# Side-chain swaps in a minibinder against a Helicobacter diphosphokinase

The target was 2-amino-4-hydroxy-6-hydroxymethyldihydropteridine diphosphokinase from Helicobacter, an enzyme of folate biosynthesis. The site comprised one helix with neighbouring strands and loops, and presented two tryptophans and several aliphatic side chains among polar groups.

Target sequence: MRKLVLTRFFPYTTSSPKRLRNCFMLGIGGNLGDCLKRFESLFCKIIKDSRFVVLSTSPIYRNPAFGYVHQEDFWNATMQVSTNCGVVEVFRMIFYWERCFGRGRKREFKNAPRTLDVDLLWFNEMRLERRYLNLPHPQWSKRESVLIPLQYQNIL

Starting 68-residue minibinder: MLKKETKEQAAAKILASVRKELDSNPTFEEFEKVRARVVKKLFNSGYSKEVAEKFYDEFKRLASILKQ

Backbone model:
Amino acid sequence: MRKLVLTRFFPYTTSSPKRLRNCFMLGIGGNLGDCLKRFESLFCKIIKDSRFVVLSTSPIYRNPAFGYVHQEDFWNATMQVSTNCGVVEVFRMIFYWERCFGRGRKREFKNAPRTLDVDLLWFNEMRLERRYLNLPHPQWSKRESVLIPLQYQNIL
Amino acid sequence: MLKKETKEQAAAKILASVRKELDSNPTFEEFEKVRARVVKKLFNSGYSKEVAEKFYDEFKRLASILKQ
């Protein structure tokens, strides 16, 4: 059953709306283990990094596994972040965050669940078309896993 | 007051505001006014009218899905 889940930092809105030079939106997801705790841990890791200011997050959206009774549910949220870092550094940080929570670890079986996926949805007003990075993310408006959380986020 | 956001960012904010209006159980006439306003806002943000209409229709479908 589709539903929204509220946690300590999902949803979140900063009480200090001062913005740094750049602003970007992340889509985050996972379907392995305690995704709620993992999203909370990611929030804490980002807010402790002085290069970033979290402006807001969505609640966490639970999406049942498509068509398969034995698959784990997908969990998704969105996070608005401000930084003085450029887009290339933010892209590198996304890979770093995924590694911290097990993305890119070896897979011992073909349908292994994912611990954390992080997508860059947009970065300022930037438009990019590269093999490895497209901004705005071309699927952002086609996925309920993005559109539903965004509807409940106080986007600053 | 300069516009500092992409059409995609504007669309996300429009969608969040419309969800609140749809939650208030509007009448049929109010629904039609909301649709016209949202489509106009999306068009003014840079979407073609056809794309804006399709986007609103999909958004409305998604906004109701959690109420089931």

All structures and effects on binding were computed, not measured. At the start, the binder's first helix lay against target Trp122, Trp140, Leu147 and Gln151, while its third helix ran from target Trp140 and Ser141 to Arg2, Leu4 and Tyr152. Each round made one or two swaps in the best binder so far, called the baseline.

## 1. Position 65

Swapping isoleucine 65 to leucine left predicted binding unchanged, and the baseline was kept. Both isomers rested against target Arg2 from the third helix. Binder Leu66 gained contacts with target Tyr61 and Ile148, while binder Gln9 lost its hydrogen bond to the target Asn124 backbone and binder Ala12 lost target Trp122. These shifts may have offset one another.

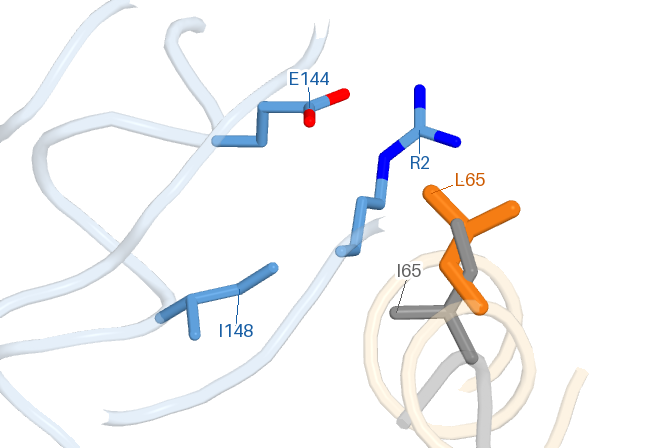
Isoleucine 65 (gray) to leucine (orange), with target Arg2, Glu144 and Ile148 in blue. In every panel, a dashed line is a polar contact in that particular model; the text counts only contacts that most of the models share.

## 2. Position 55

Phenylalanine 55 to glutamine ranked lower and was dropped. The third-helix ring had lain against target Trp140 and Ser141, whereas the variant could not be placed reliably on the target. A flexible polar amide was probably a poor substitute for an aromatic surface beside tryptophan.

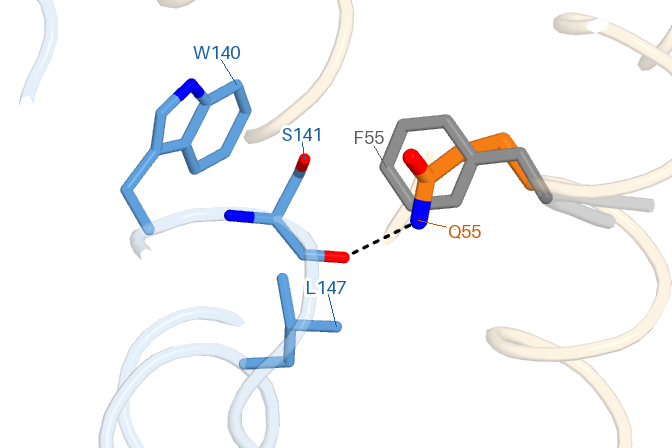
Phenylalanine 55 to glutamine, with target Trp140, Ser141 and Leu147.

## 3. Position 9

The calculation disfavored glutamine 9 to glutamate. In the first helix, the glutamine had touched target Trp122 and hydrogen-bonded to the target Asn124 backbone. Glutamate adds a charge and cannot donate such a bond, but that bond had disappeared without cost in round 1. With no dependable model of the variant complex, the cause remained uncertain.

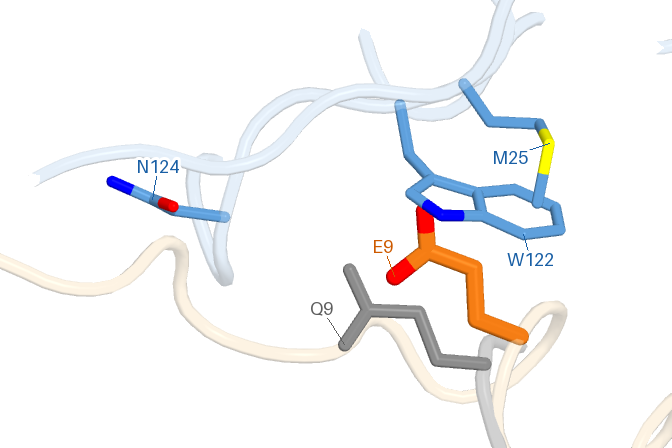
Glutamine 9 to glutamate, overlaid on the baseline pose near target Trp122 and Asn124.

## 4. Position 16

Alanine 16 to methionine reduced predicted binding. The alanine's methyl group had met target Gln151 where the binder's first helix contacted the target helix. The variant's position was unresolved, but there may have been too little room for a long side chain.

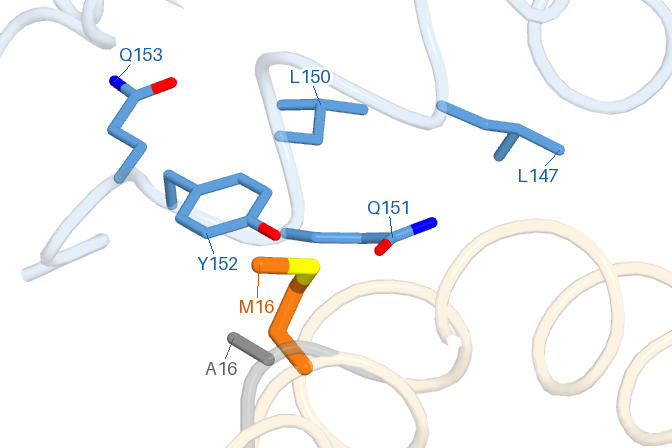
Alanine 16 to methionine, overlaid on the baseline pose near target Leu150, Gln151 and Tyr152.

## 5. Position 15

Leucine 15 to alanine underperformed in silico, so the starting design remained the baseline. This first-helix leucine had made a hydrophobic contact with target Leu147, and no clear binding mode emerged without it. Alanine was probably too short to bridge the gap.

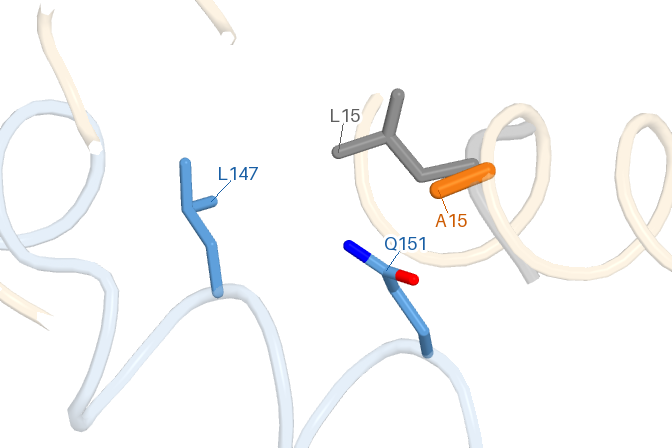
Leucine 15 to alanine, overlaid on the baseline pose near target Leu147 and Gln151.

## 6. Positions 8 and 58

Together, glutamate 8 to tyrosine and glutamate 58 to leucine improved predicted binding, and both entered the baseline. Binder Glu8 had formed a salt bridge with target Arg127 and touched target Pro136 and Trp140. Tyrosine gave up the bridge, kept the other contacts and added target Trp122 and Glu125. In the third helix, Glu58 had lacked a consistent partner, whereas leucine reached target Leu147.

Nearby, the backbone of binder Lys7 gained a hydrogen bond to target Glu125, although its positive charge approached target Arg127. Binder Gln9 and Ala12 both lost target Trp122. Covering hydrophobic surface plausibly outweighed these costs, but neither swap could be credited alone.

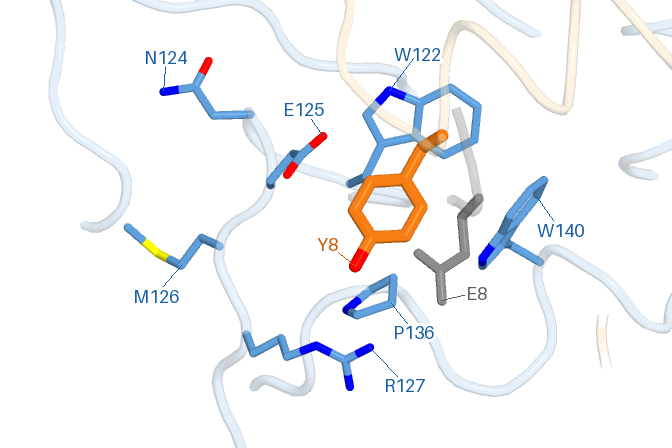
Glutamate 8 to tyrosine, with target Trp122, Glu125, Arg127, Pro136 and Trp140.

## 7. Position 15

Leucine 15 to arginine was predicted to be very harmful and was discarded. In the new baseline the leucine sat among target Leu147, Leu150 and Gln151, and the variant yielded no trustworthy complex. Burying a charge against two leucines would be costly. Taken with the alanine result, this suggested a need for both bulk and hydrophobicity.

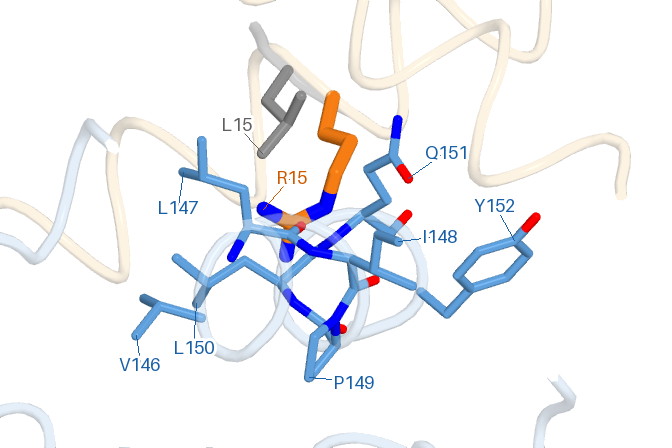
Leucine 15 to arginine, overlaid on the baseline pose near target Leu147, Leu150 and Gln151.

## 8. Positions 8 and 65

A design combining tyrosine 8 to valine with isoleucine 65 to histidine ranked lower, and its placement was uncertain. The tyrosine had spanned target Trp122, Glu125, Pro136 and Trp140, and the isoleucine had touched target Arg2 and Ile148. Valine lacks the ring's reach and histidine is more polar than isoleucine, so either swap could have been responsible.

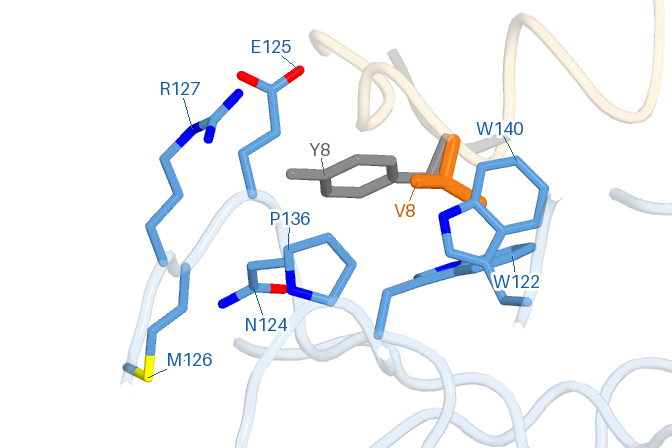
Tyrosine 8 to valine, overlaid on the baseline pose near target Trp122, Pro136 and Trp140.

## 9. Position 6

Threonine 6 to asparagine ranked far higher and was carried forward. Both residues, in the loop before the first helix, lay against target Asn124 and Glu125. Elsewhere, binder Gln9 gained a hydrogen bond to target Gln80, and binder Ala12 regained target Trp122. Asparagine often caps the start of a helix and may have adjusted how this one sat, but the contacts at position 6 did not explain so large a gain.

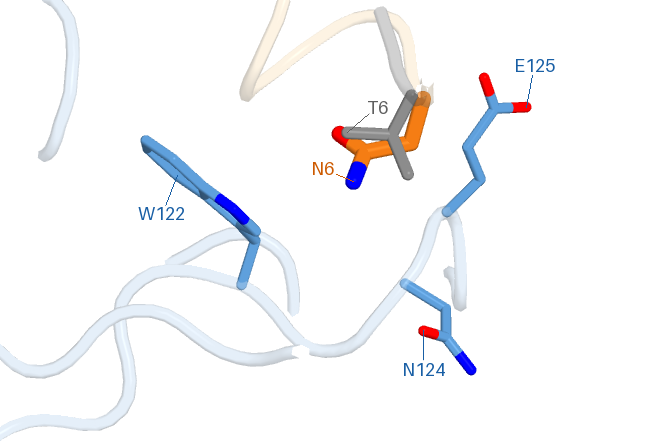
Threonine 6 to asparagine, with target Trp122, Asn124 and Glu125.

## 10. Positions 8 and 13

Pairing tyrosine 8 to glutamate with lysine 13 to leucine sharply reduced predicted binding. The first swap removed the ring that touched both target tryptophans, and the second replaced a first-helix lysine lying against target Ile155. No reliable arrangement was obtained. The result was consistent with an aromatic preference at position 8, although the two effects could not be separated.

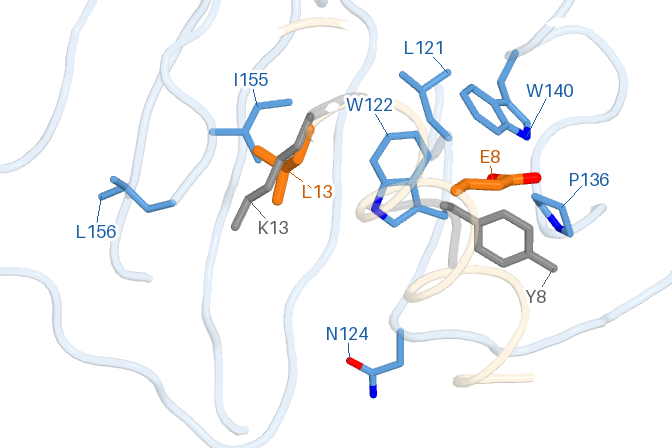
Tyrosine 8 to glutamate and lysine 13 to leucine, overlaid on the baseline pose near target Trp122, Trp140 and Ile155.

## 11. Positions 47 and 59

Tyrosine 47 to phenylalanine, made with phenylalanine 59 to tryptophan, was strongly disfavored by the calculation. Binder Tyr47, in a loop, had only grazed target Trp140, as had third-helix Phe59 with target Gln151. Such marginal contacts did not account for the loss, and the variant complex was poorly defined. The missing hydroxyl or the larger ring may have disturbed the binder's own fold.

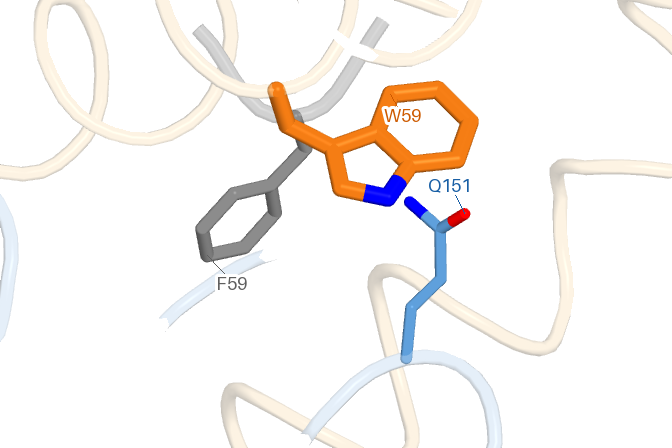
Phenylalanine 59 to tryptophan, with target Gln151.

## 12. Position 9

Glutamine 9 to glutamate, repeated on the current baseline, was predicted to be harmless but was not retained. The glutamine had hydrogen-bonded to target Gln80 and the Leu156 backbone and touched target Ile155. Glutamate kept the Gln80 bond and exchanged the rest for contact with target Trp122 and a salt bridge to target Arg19. The contrast with round 3 suggested that the intervening swaps had brought a compensating charge within reach.

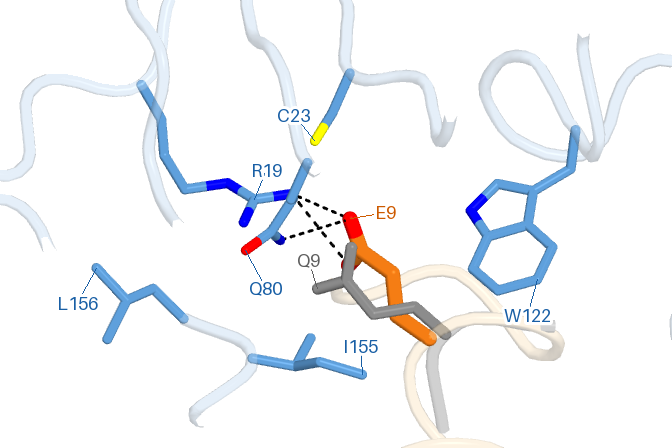
Glutamine 9 to glutamate, with target Arg19, Gln80 and Trp122.

## 13. Position 12

Alanine 12 to isoleucine underperformed the baseline in silico. The first-helix alanine had fitted against target Trp122 and Leu150. Isoleucine kept Leu150 and reached target Trp140 and Ile155, but lost Trp122. Binder Leu15 also parted from target Leu147 and Gln151, and binder Asn6 from target Asn124, as though the added bulk had displaced the helix.

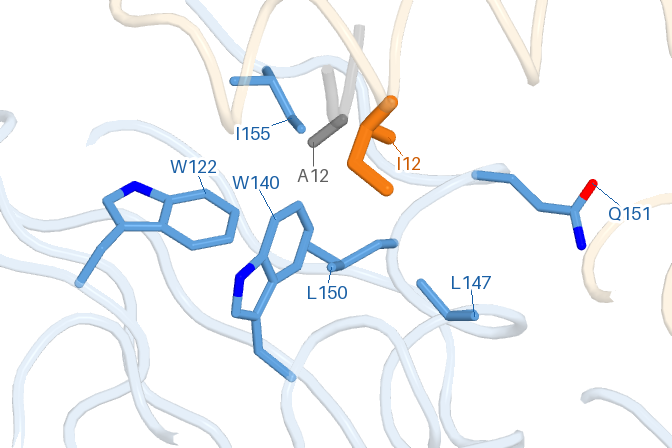
Alanine 12 to isoleucine, with target Trp122, Trp140, Leu150 and Ile155.

## 14. Position 66

Predicted binding was essentially unchanged by leucine 66 to isoleucine, and leucine stayed. Near the end of the third helix, both isomers contacted target Arg2, Leu4 and Tyr152. Isoleucine also met target Lys3, Tyr61 and Ile148 without evident benefit, suggesting that either covered this patch adequately.

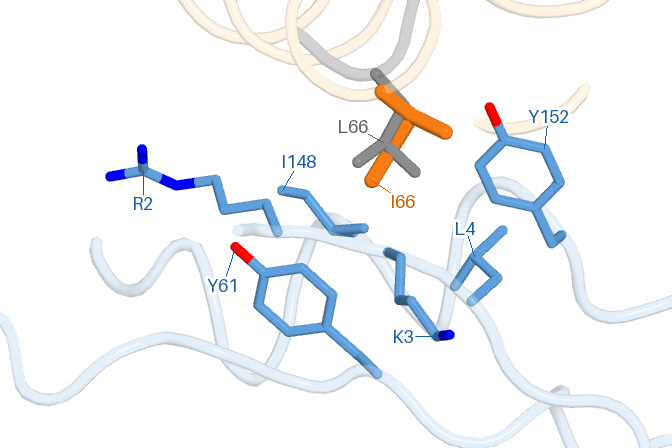
Leucine 66 to isoleucine, with target Arg2, Leu4, Tyr61, Ile148 and Tyr152.

## 15. Position 12

Alanine 12 to valine ranked lower. Like isoleucine, valine kept target Leu150 and gained Ile155 while losing Trp122. Binder Asn6 again lost target Asn124, and binder Arg19 no longer lay against target Gln151. Both β-branched residues thus appeared to fit this space less well than alanine, which also has a higher helix propensity.

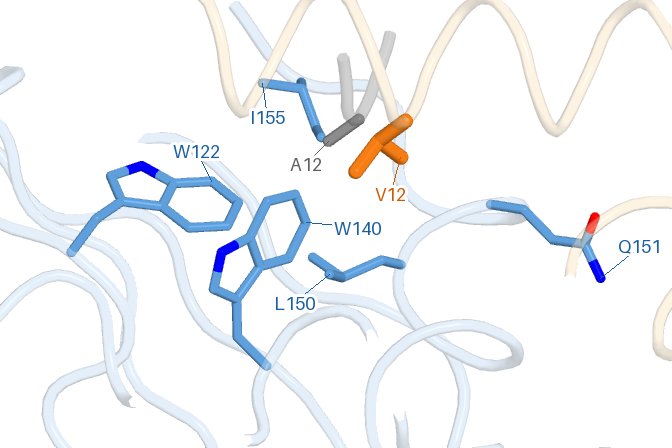
Alanine 12 to valine, with target Trp122, Leu150 and Ile155.

## 16. Position 11

Alanine 11 to phenylalanine outperformed the baseline by a wide margin in silico and was adopted. From the first helix, alanine had scarcely reached target Trp140, whereas the ring settled against target Trp140, Ser141 and Leu147. Binder Ala12, Leu15 and Tyr47 gained contacts with target Ile155, Leu150 and Trp140, respectively, and binder Lys7 was no longer close to the like charge of target Arg127. The ring probably filled a vacant hydrophobic space, in contrast to the apparent crowding at position 12.

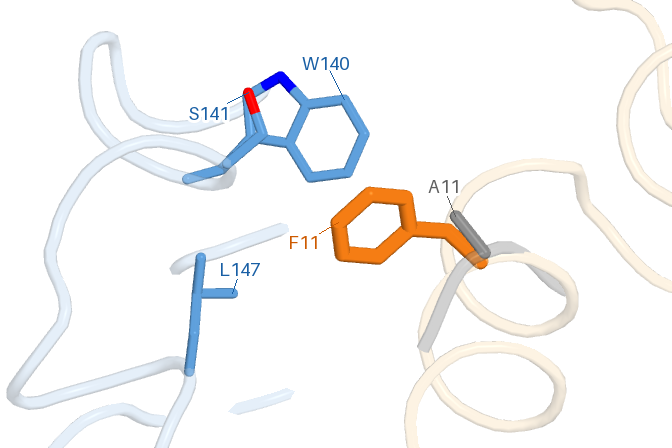
Alanine 11 to phenylalanine, with target Trp140, Ser141 and Leu147.

## 17. Position 5

Glutamate 5 to leucine greatly reduced predicted binding. In the binder's opening loop, glutamate had only brushed target Glu125, and leucine made similarly faint contact with target Arg19 and Leu156. Binder Gln9, however, lost its hydrogen bonds to target Gln80 and the Leu156 backbone, and binder Phe11 lost target Ser141. The cost therefore seemed indirect, perhaps arising from a repositioned loop.

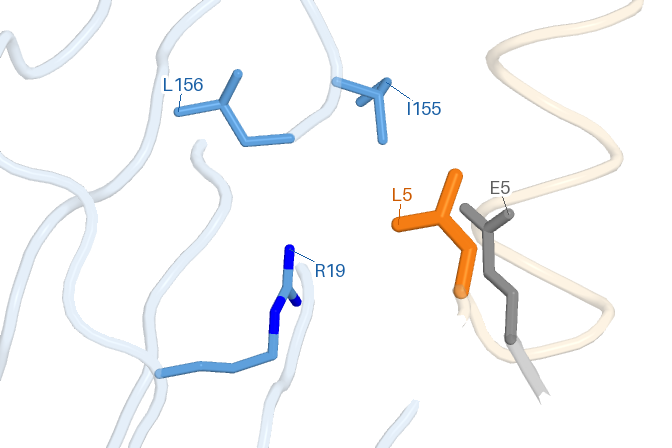
Glutamate 5 to leucine, with target Arg19, Ile155 and Leu156.

## 18. Position 55

Phenylalanine 55 to glutamine, now made in a binder carrying Phe11, ranked far lower. Glutamine hydrogen-bonded to the target Ser141 backbone but gave up the ring's packing against target Trp140 and Ser141. Binder Tyr47 also lost Trp140, and binder Ala12 lost target Trp122 and Ile155. In agreement with round 2, a polar group apparently could not replace this aromatic surface.

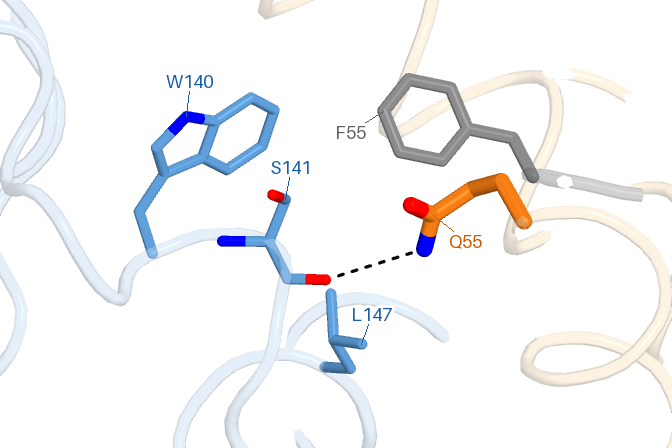
Phenylalanine 55 to glutamine, with target Trp140, Ser141 and Leu147.

## 19. Positions 4 and 9

Lysine 4 to glycine with glutamine 9 to glutamate ranked level with the baseline, and neither swap was kept. The loop lysine had made no lasting contact, whereas the glycine backbone hydrogen-bonded to target Arg19. Binder Glu9 formed a salt bridge with that same arginine in place of contacts with target Gln80, Ile155 and Leu156, and binder Ala12 lost target Trp122. The gains and losses appeared to balance.

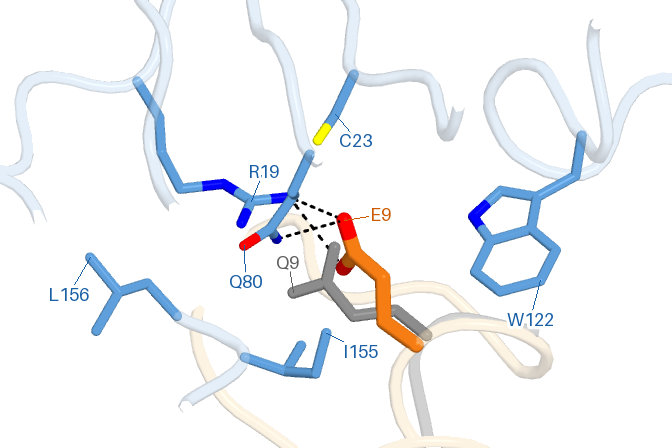
Glutamine 9 to glutamate, with target Arg19, Gln80, Ile155 and Leu156.

## Final design and predicted preferences of the site

The best design came from round 16 and ranked far higher than the start. It carried threonine 6 to asparagine, glutamate 8 to tyrosine, alanine 11 to phenylalanine and glutamate 58 to leucine. Its interface was predicted with confidence and included a hydrogen bond from binder Tyr8 to target Arg127.

Final sequence: MLKKENKYQAFAKILASVRKELDSNPTFEEFEKVRARVVKKLFNSGYSKEVAEKFYDLFKRLASILKQ

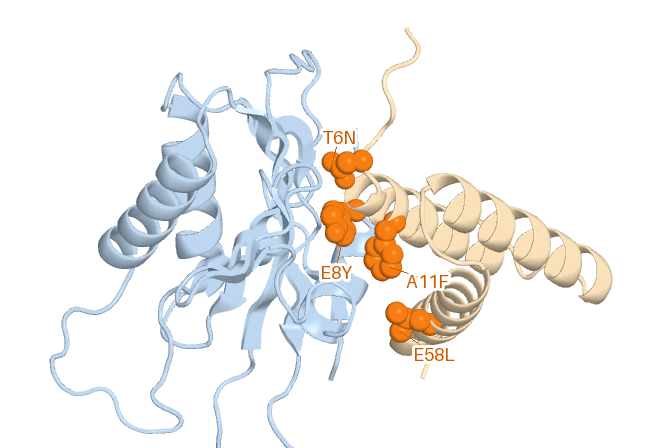
The final complex, with the target in pale blue, the binder in pale orange and side chains that differ from the start as orange spheres.

The predictions favored aromatic side chains around target Trp140, supplied by binder Tyr8, Phe11 and Phe55, and aliphatic ones against target Leu147, supplied by binder Leu15, Leu58 and Leu62. The individual contributions of Tyr8 and Leu58 were not isolated, and Leu62 was never varied. Alanine was preferred to the larger residues tried at binder positions 12 and 16, and asparagine to threonine at position 6, beside target Asn124 and Glu125. Binder positions 65 and 66 accepted leucine or isoleucine, while position 9 tolerated glutamate only in later baselines, where it reached target Arg19.

The calculation disfavored shortening or charging binder Leu15, replacing Phe55 with a polar amide, and placing leucine at loop position 5. It also disfavored changing binder Tyr47 and Phe59 together, despite their slight contact with the target at the time. Added hydrophobic bulk was predicted to help where it reached the target's Trp140 and Leu147 surface and left the neighbouring contacts largely in place.